Interviewer: The target is the bacterial protein RlpA, a probable endolytic peptidoglycan transglycosylase: MPQNQSAQQGASTKPEQPGTVLRGKASYYGDEFHGRKTANGEIYDRSKISAAHKTLPFGTIVRVRNLNNNKEIIVRINDRGPFVAGRVIDLSYAAARELDMLRDGVVDVEVTVLE

The starting binder is an antibody Fv: VH: EVQLQQSGPELVQPGASVKISCKTSGYEFVSFFMHWVKQSHGKSLEWIGGIYPVRDIISYKQSFKDKATLTVDKSSSTAYMELNSLTSEDSAVYYCATINWHYWGQGTLVTVSA VL: DILLTQSPAILSVSPGERVSFSCRASQSIGNALHWFQQRINGSPRLLIEYATESASGIPSRFSGSGSGTDFTLTINSVESEDIADYYCQQYSNGVYTFGSGTKLEIK

In silico complex, binder last:
């Protein structure tokens, strides 16, 4: 049985101010999630740039920097999670490819709220 | 640095069960599906199924759903596959694979005696 | 299930030649096609993901093309280390399938 809805209203979804910096680990969606509905009701498409965050409002635009190689990408939040300690964001396949993290699987990142 | 270390070869009798382990290190175990693949001698690869540890999602190829049971031990970052009711047709090398197919174990040979 | 048909079963070429491996899907799978190399006594190794995207660390002589039902893996100048079996793989409707494989031999 799946875990309770990960998109249940968390304690807070209030927006962070632009410029806010969050740090933690990022991972990415595997093949198995392609075509499934995200928490905001969109369909996850591995070829598109998108991300999941535990509490940032849907539609929040963030910059994600891979701290191992300093590559960056701008992504939009359309999903909830990850719910794993130390993980701050999960990226679409396309976003993870741009960050050159596909073989690493999980990398340390800096997430900057832009809007 | 990512490593998938599978248990050693098994010689078993028909009708028995076998449990193969895949111990992982160097990545966040719960974050990716662990897949299991069968390769019979002289034949292609067959996907058996996969398990997603963080949400306990398990998928099986239909032909294996009554043959294989996938489990994980999150505390040891180890995945397991149990094969039941073994026949000679189950003799094969079995692989675990993860991080969207980027890493594979070394394979575990299972031989079911005639 | 989607059937992946690889042809030919065996390719035999000289070093330095260009070689192409064919994989045909029984119905359209878009670009959801991956290629693997398996050397003798080795585990499979991811070469190409999503039909055209080289995996990290893969020599540039390997490339992939195609979409829909017809897919090709190409080695533009074969080296002796490329002796291996090559497999295509797809994912759709909750199921992975592999092609039957093509063996590359160097004459």

Where do they meet?

Designer: The antibody covers an acidic pair, target D31 and E32, hydrogen bonding to it through light Y50, light Y96 and heavy H35. The site also offers packing surfaces at target Y28, F33, Y93 and L102, and positive charges at target R46, R87, R97 and R103. Numbering runs sequentially along each chain, with no antibody scheme applied. All structures and binding effects here are computed predictions, not experimental measurements.

Interviewer: With the starting design as the running best, what does light Y96V do?

Designer: The modelled interface deteriorates. This CDR-L3 tyrosine hydrogen bonds to both target D31 and E32, while valine, short and without a hydroxyl, holds no lasting contact. Heavy N100 gains a bond to the target D31 backbone, apparently too little to compensate.

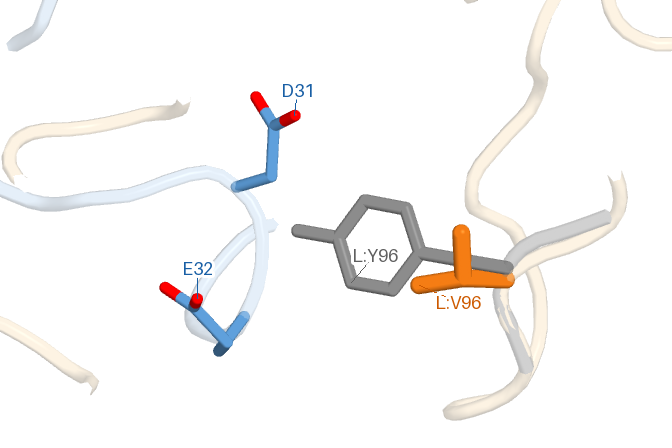
Light Y96V beside target D31 and E32, with the old side chain gray, the new one orange and target residues blue. Each close-up shows one of several predicted models, with close polar atoms joined by dashes; the text follows the consensus of the predictions, so the two can differ.

Interviewer: What about heavy N100G, in CDR-H3?

Designer: The predicted chance of binding is essentially unchanged. The asparagine only grazes target Y28, G30, D31 and Y93 in this design, so glycine seems to give up little. The running best keeps asparagine.

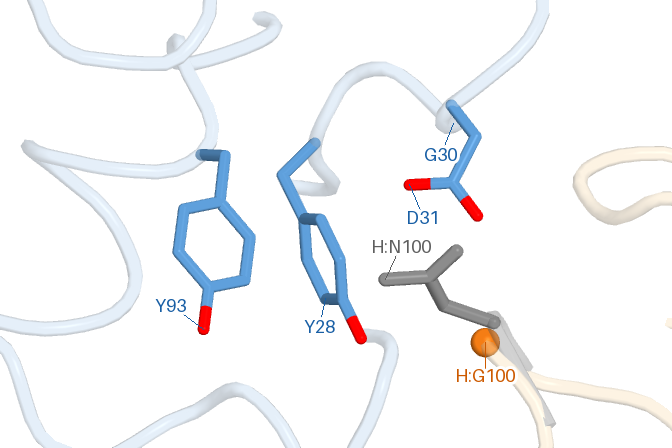
Heavy N100G with target Y28, G30, D31 and Y93.

Interviewer: And heavy S31H, in CDR-H1?

Designer: This mutant is far less likely to bind, by the model. Serine hydrogen bonds to target R87. With histidine, the complex has no reliable predicted arrangement, so I can only infer that the ring is too bulky here.

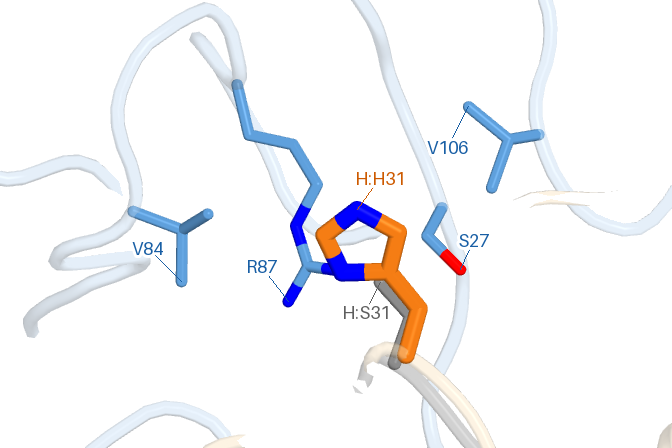
Heavy S31H with target S27, V84, R87 and V106.

Interviewer: How does heavy S31Q fare?

Designer: Binding is less likely, by the model, though the drop is smaller than with histidine. Again the placement is too uncertain to show what replaces the bond to target R87. Glutamine is flexible but still larger than serine, which fits a position with little room.

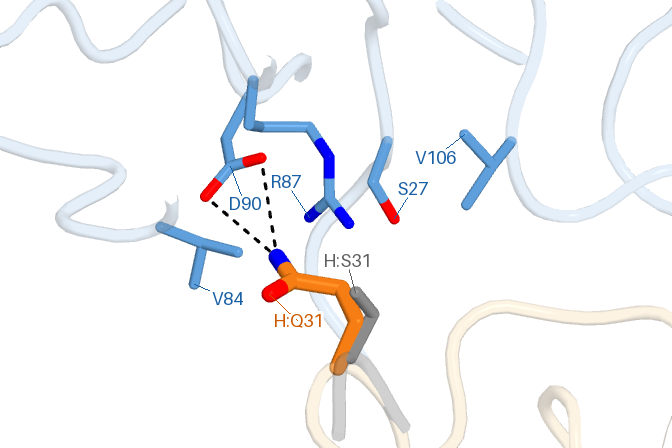
Heavy S31Q with target S27, V84, R87, D90 and V106.

Interviewer: What happens with heavy F32W/light Y91V?

Designer: Together they make the modelled interface deteriorate. Heavy F32 lies against target Y28 and G105, and light Y91 against target D31 and E32. One mutation enlarges a ring and the other removes one, but the mutant's contacts are uncertain and neither can be blamed alone.

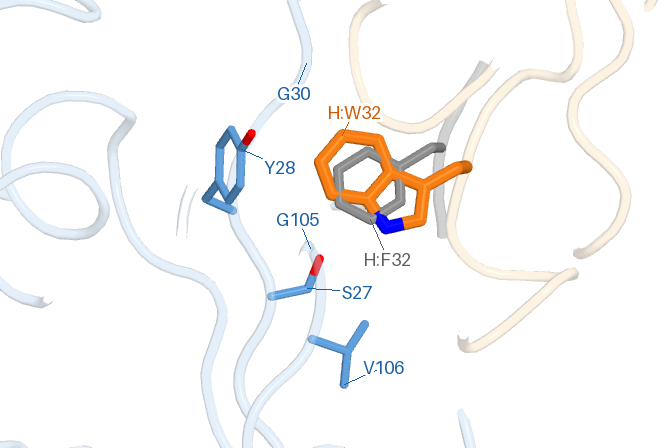
Heavy F32W with target S27, Y28, G30, G105 and V106.

Interviewer: And light S54D, in CDR-L2?

Designer: The modelled interface holds about level. Serine just brushes target R97, and aspartate, despite its complementary charge, finds no stable partner. The starting design remains the running best.

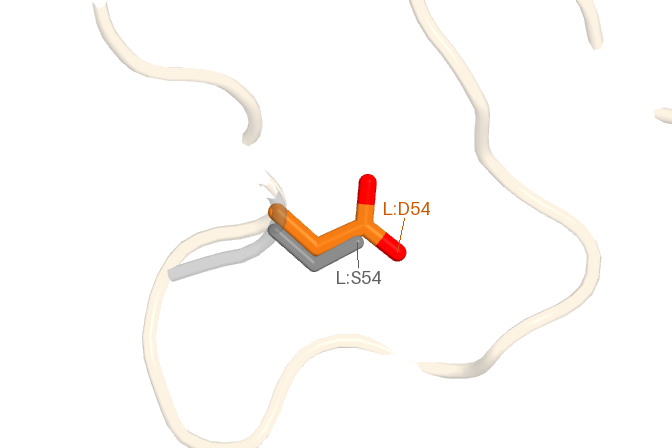
Light S54D, with no target residue close enough to be drawn.

Interviewer: What comes of heavy H102F/light A32I?

Designer: The model makes this mutant far more likely to bind, and it becomes the running best. In CDR-H3, phenylalanine rests against target L102 and R103 as histidine does, but its less polar ring may better suit the leucine and the arginine's hydrocarbon stem. In CDR-L1, alanine scarcely reaches target R46, whereas isoleucine packs against target D31 and H34, plausibly filling spare space.

Hydrogen bonds also shift. Heavy N100 gains one to target Y28, and the light S56 backbone one to target R103, while light N31 loses its bond to target R46 and heavy Y103 loses one to target R103. The credit belongs to the pair.

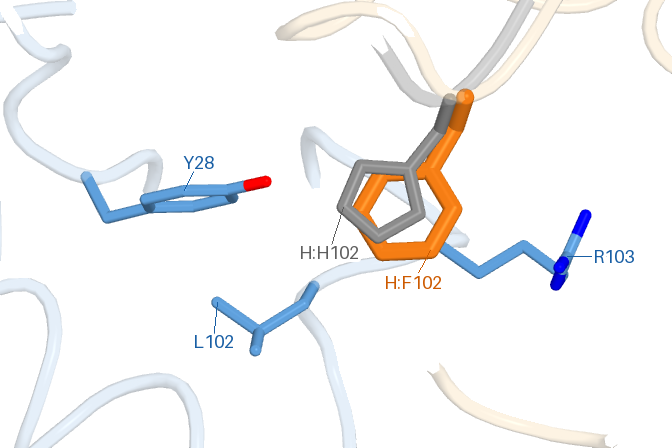
Heavy H102F with target Y28, L102 and R103.

Interviewer: From there, what does heavy V54Q/light I32L do?

Designer: It lowers the predicted likelihood of binding. In CDR-H2, valine makes a nonpolar contact with target V84, while glutamine only skims target M1, V84 and R87. Leucine at light 32 branches differently from isoleucine, keeping target H34 but losing target D31. Either loss of packing could matter.

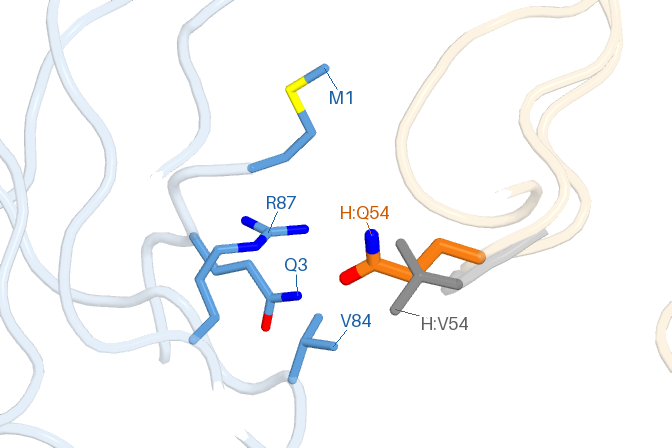
Heavy V54Q with target M1, Q3, V84 and R87.

Interviewer: What about light Y50T, in CDR-L2?

Designer: The modelled interface improves, and the mutation is carried forward. Tyrosine hydrogen bonds to target D31 and covers target D31, R46 and Y93. Threonine instead hydrogen bonds to target R46 and Y93, and light I32 now packs against that arginine too. A smaller polar residue may let these neighbours settle closer.

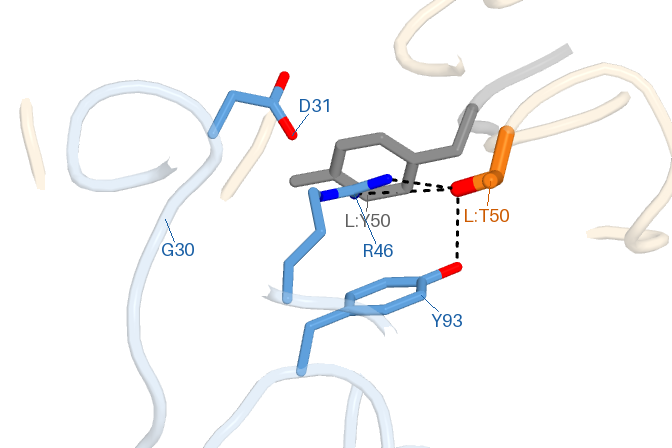
Light Y50T with target G30, D31, R46 and Y93.

Interviewer: And heavy S31A?

Designer: Binding becomes more likely, by the model, so alanine joins the running best. It gives up serine's hydrogen bond to target R87 and only lightly touches target S27, R87 and V106. Elsewhere, heavy N100 gains a bond to target D31. The local contacts don't explain the gain, but alongside histidine and glutamine, it suggests that small size matters more here than the hydrogen bond.

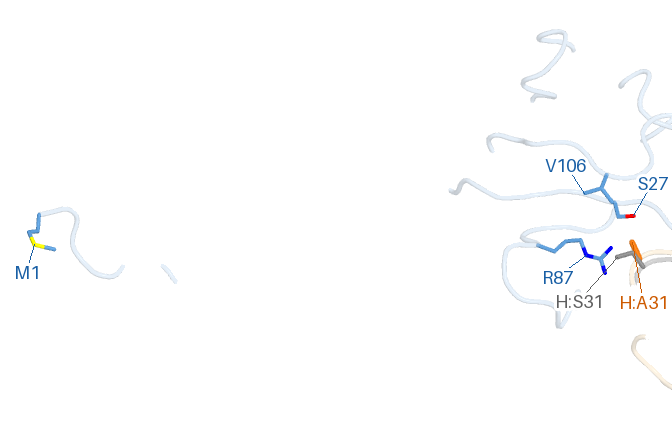
Heavy S31A with target M1, S27, R87 and V106.

Interviewer: How does heavy I57V, in CDR-H2, turn out?

Designer: There is no appreciable change in the modelled interface, and isoleucine stays. It makes only glancing contact with target R36, so the shorter valine probably has little to lose.

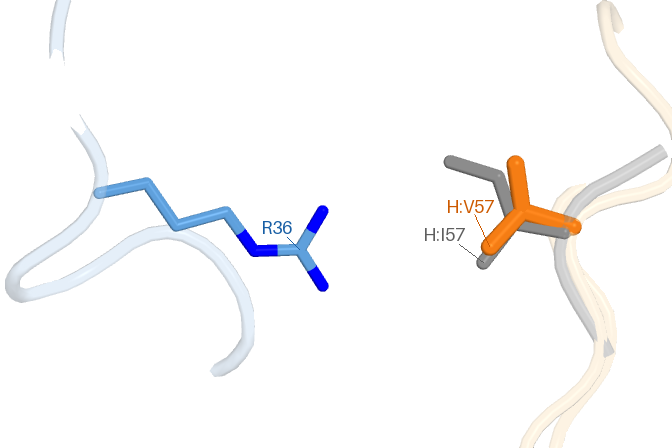
Heavy I57V with target R36.

Interviewer: What follows from heavy Y103V/light E53Y?

Designer: The pair improves the modelled interface and gives a new running best. Heavy Y103 packs against target R103 and bonds to its backbone, while valine hardly reaches it. However, the heavy F102 backbone now bonds to that arginine, and heavy I99 settles against target D104 and G105, suggesting that CDR-H3 sits differently.

At light 53, tyrosine keeps glutamate's packing against target R97 but gives up the salt bridge. Light T50 also loses its bond to target Y93. The new CDR-H3 contacts may outweigh these losses, though neither mutation is seen alone.

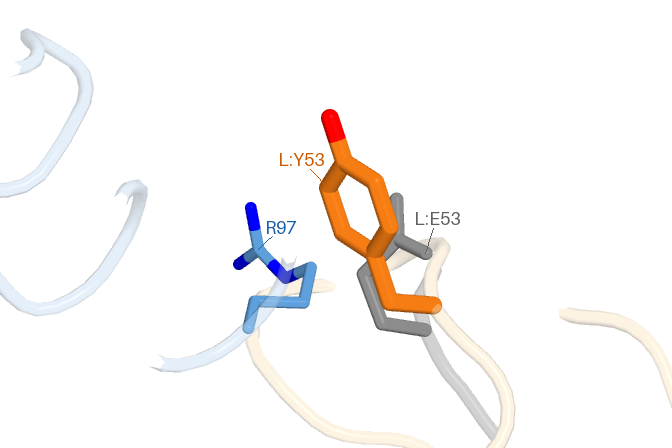
Light E53Y with target R97.

Interviewer: What does heavy N100L do on this background?

Designer: The modelled interface deteriorates sharply. By now the asparagine packs against target Y28 and G30 and hydrogen bonds to both the backbone and side chain of target D31. Leucine keeps the packing and adds target Y93, but cannot make those bonds, and heavy H35 loses its bond to target E32. Since glycine is tolerated in the starting design, the harm may come from nonpolar bulk beside the acidic pair as well as from lost bonds.

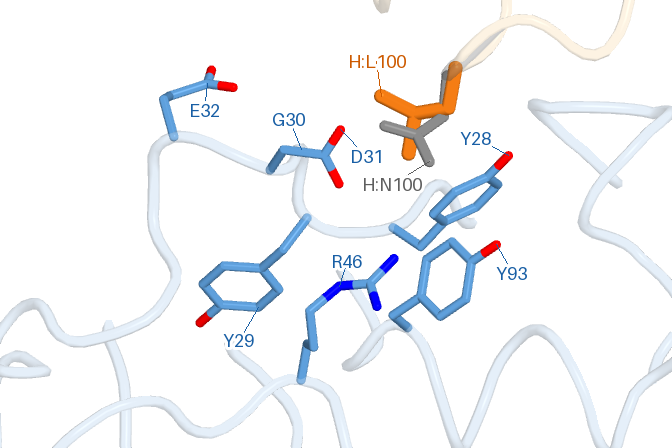
Heavy N100L with target Y28, G30, D31, E32 and Y93 among its neighbours.

Interviewer: And light E49F, in the framework?

Designer: By the model, that mutant is much less likely to bind. Glutamate hydrogen bonds to target Y93 and, in the running best, forms a salt bridge with target R97. Phenylalanine lies against target Y93, R97 and L102 but supplies neither interaction. Light T50 also loses a bond to target R97, and heavy I99 loses its packing with target D104 and G105. Extra nonpolar contact seems a poor substitute for this polar network.

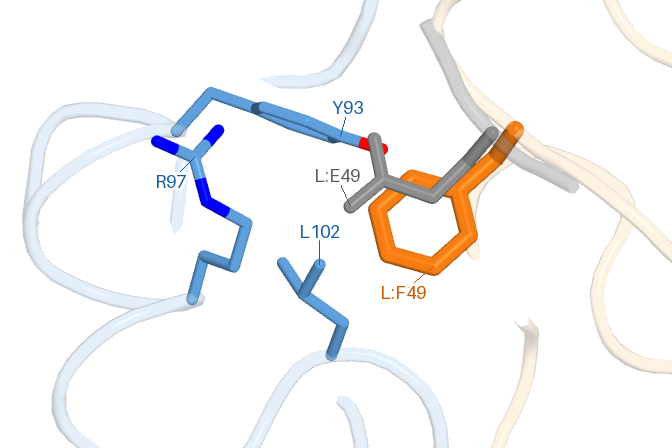
Light E49F with target Y93, R97 and L102.

Interviewer: What about heavy A31S/light I32S?

Designer: The predicted likelihood of binding falls steeply. Serine at heavy 31 restores the bond to target R87, but serine at light 32 loses isoleucine's packing against target D31, H34 and R46. Light Y96 also loses its bond to target D31. The earlier single mutant favors alanine at heavy 31, so both mutations may contribute.

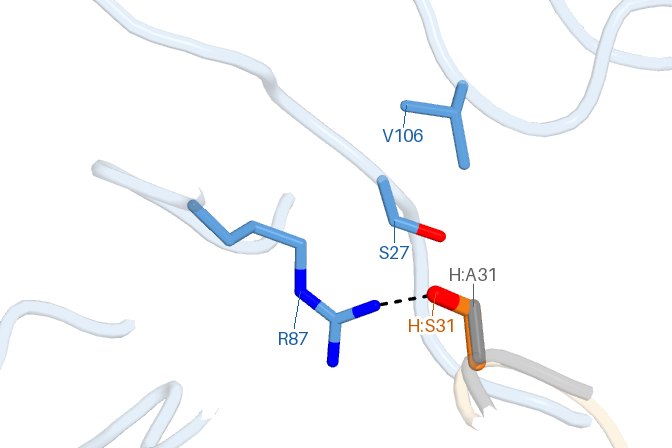
Heavy A31S with target S27, R87 and V106.

Interviewer: And heavy F33L/light Y96E?

Designer: The modelled interface deteriorates, leaving the running best as it is. In CDR-H1, phenylalanine spans target E32 and F33, while leucine reaches only the glutamate. At light 96, glutamate loses tyrosine's bonds to target D31 and E32, which may also repel its charge. Heavy H35 loses its bond to target E32 too. This agrees with light Y96V, though the two mutations' effects can't be separated.

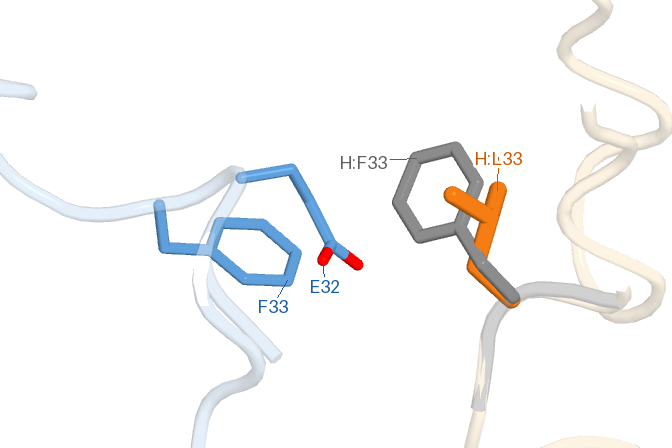
Heavy F33L with target E32 and F33.

Interviewer: Which design is best overall?

Designer: The one carrying heavy S31A/H102F/Y103V and light A32I/Y50T/E53Y. By the model, it is far more likely to bind than the start, and its interface is predicted with confidence.

Its sequence is: VH: EVQLQQSGPELVQPGASVKISCKTSGYEFVAFFMHWVKQSHGKSLEWIGGIYPVRDIISYKQSFKDKATLTVDKSSSTAYMELNSLTSEDSAVYYCATINWFVWGQGTLVTVSA VL: DILLTQSPAILSVSPGERVSFSCRASQSIGNILHWFQQRINGSPRLLIETATYSASGIPSRFSGSGSGTDFTLTINSVESEDIADYYCQQYSNGVYTFGSGTKLEIK

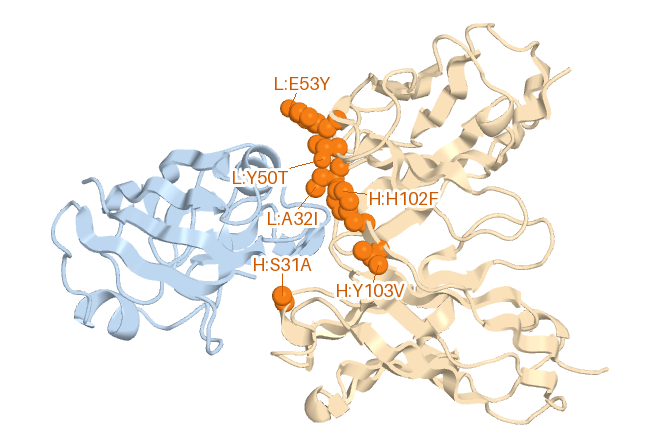
The whole final complex, with the target pale blue, the binder pale orange and side chains that differ from the start as orange spheres.

Interviewer: So what does this target want from a binder?

Designer: The predictions favor hydrogen bond donors around target D31 and E32, supplied by light Y96, light H34, heavy H35 and heavy N100. Around them they favor well-fitted packing: light Y91 over the acidic pair, light I32 against target D31, H34 and R46, heavy F32 against target Y28, heavy F33 against target E32 and F33, and heavy F102 against target L102 and R103.

Near target R46, Y93 and R97, they favor glutamate at light 49 and a small polar threonine at light 50. Heavy 31 does best as alanine, and valine at heavy 103 is favored together with tyrosine at light 53.

They argue against larger residues at heavy 31, bulky nonpolar replacements at heavy 100 or light 49, and removing the tyrosine at light 96. The modelled interface can spare the bond from heavy 31 to target R87, but fares better when the bonds from light 49 and light 96 are kept.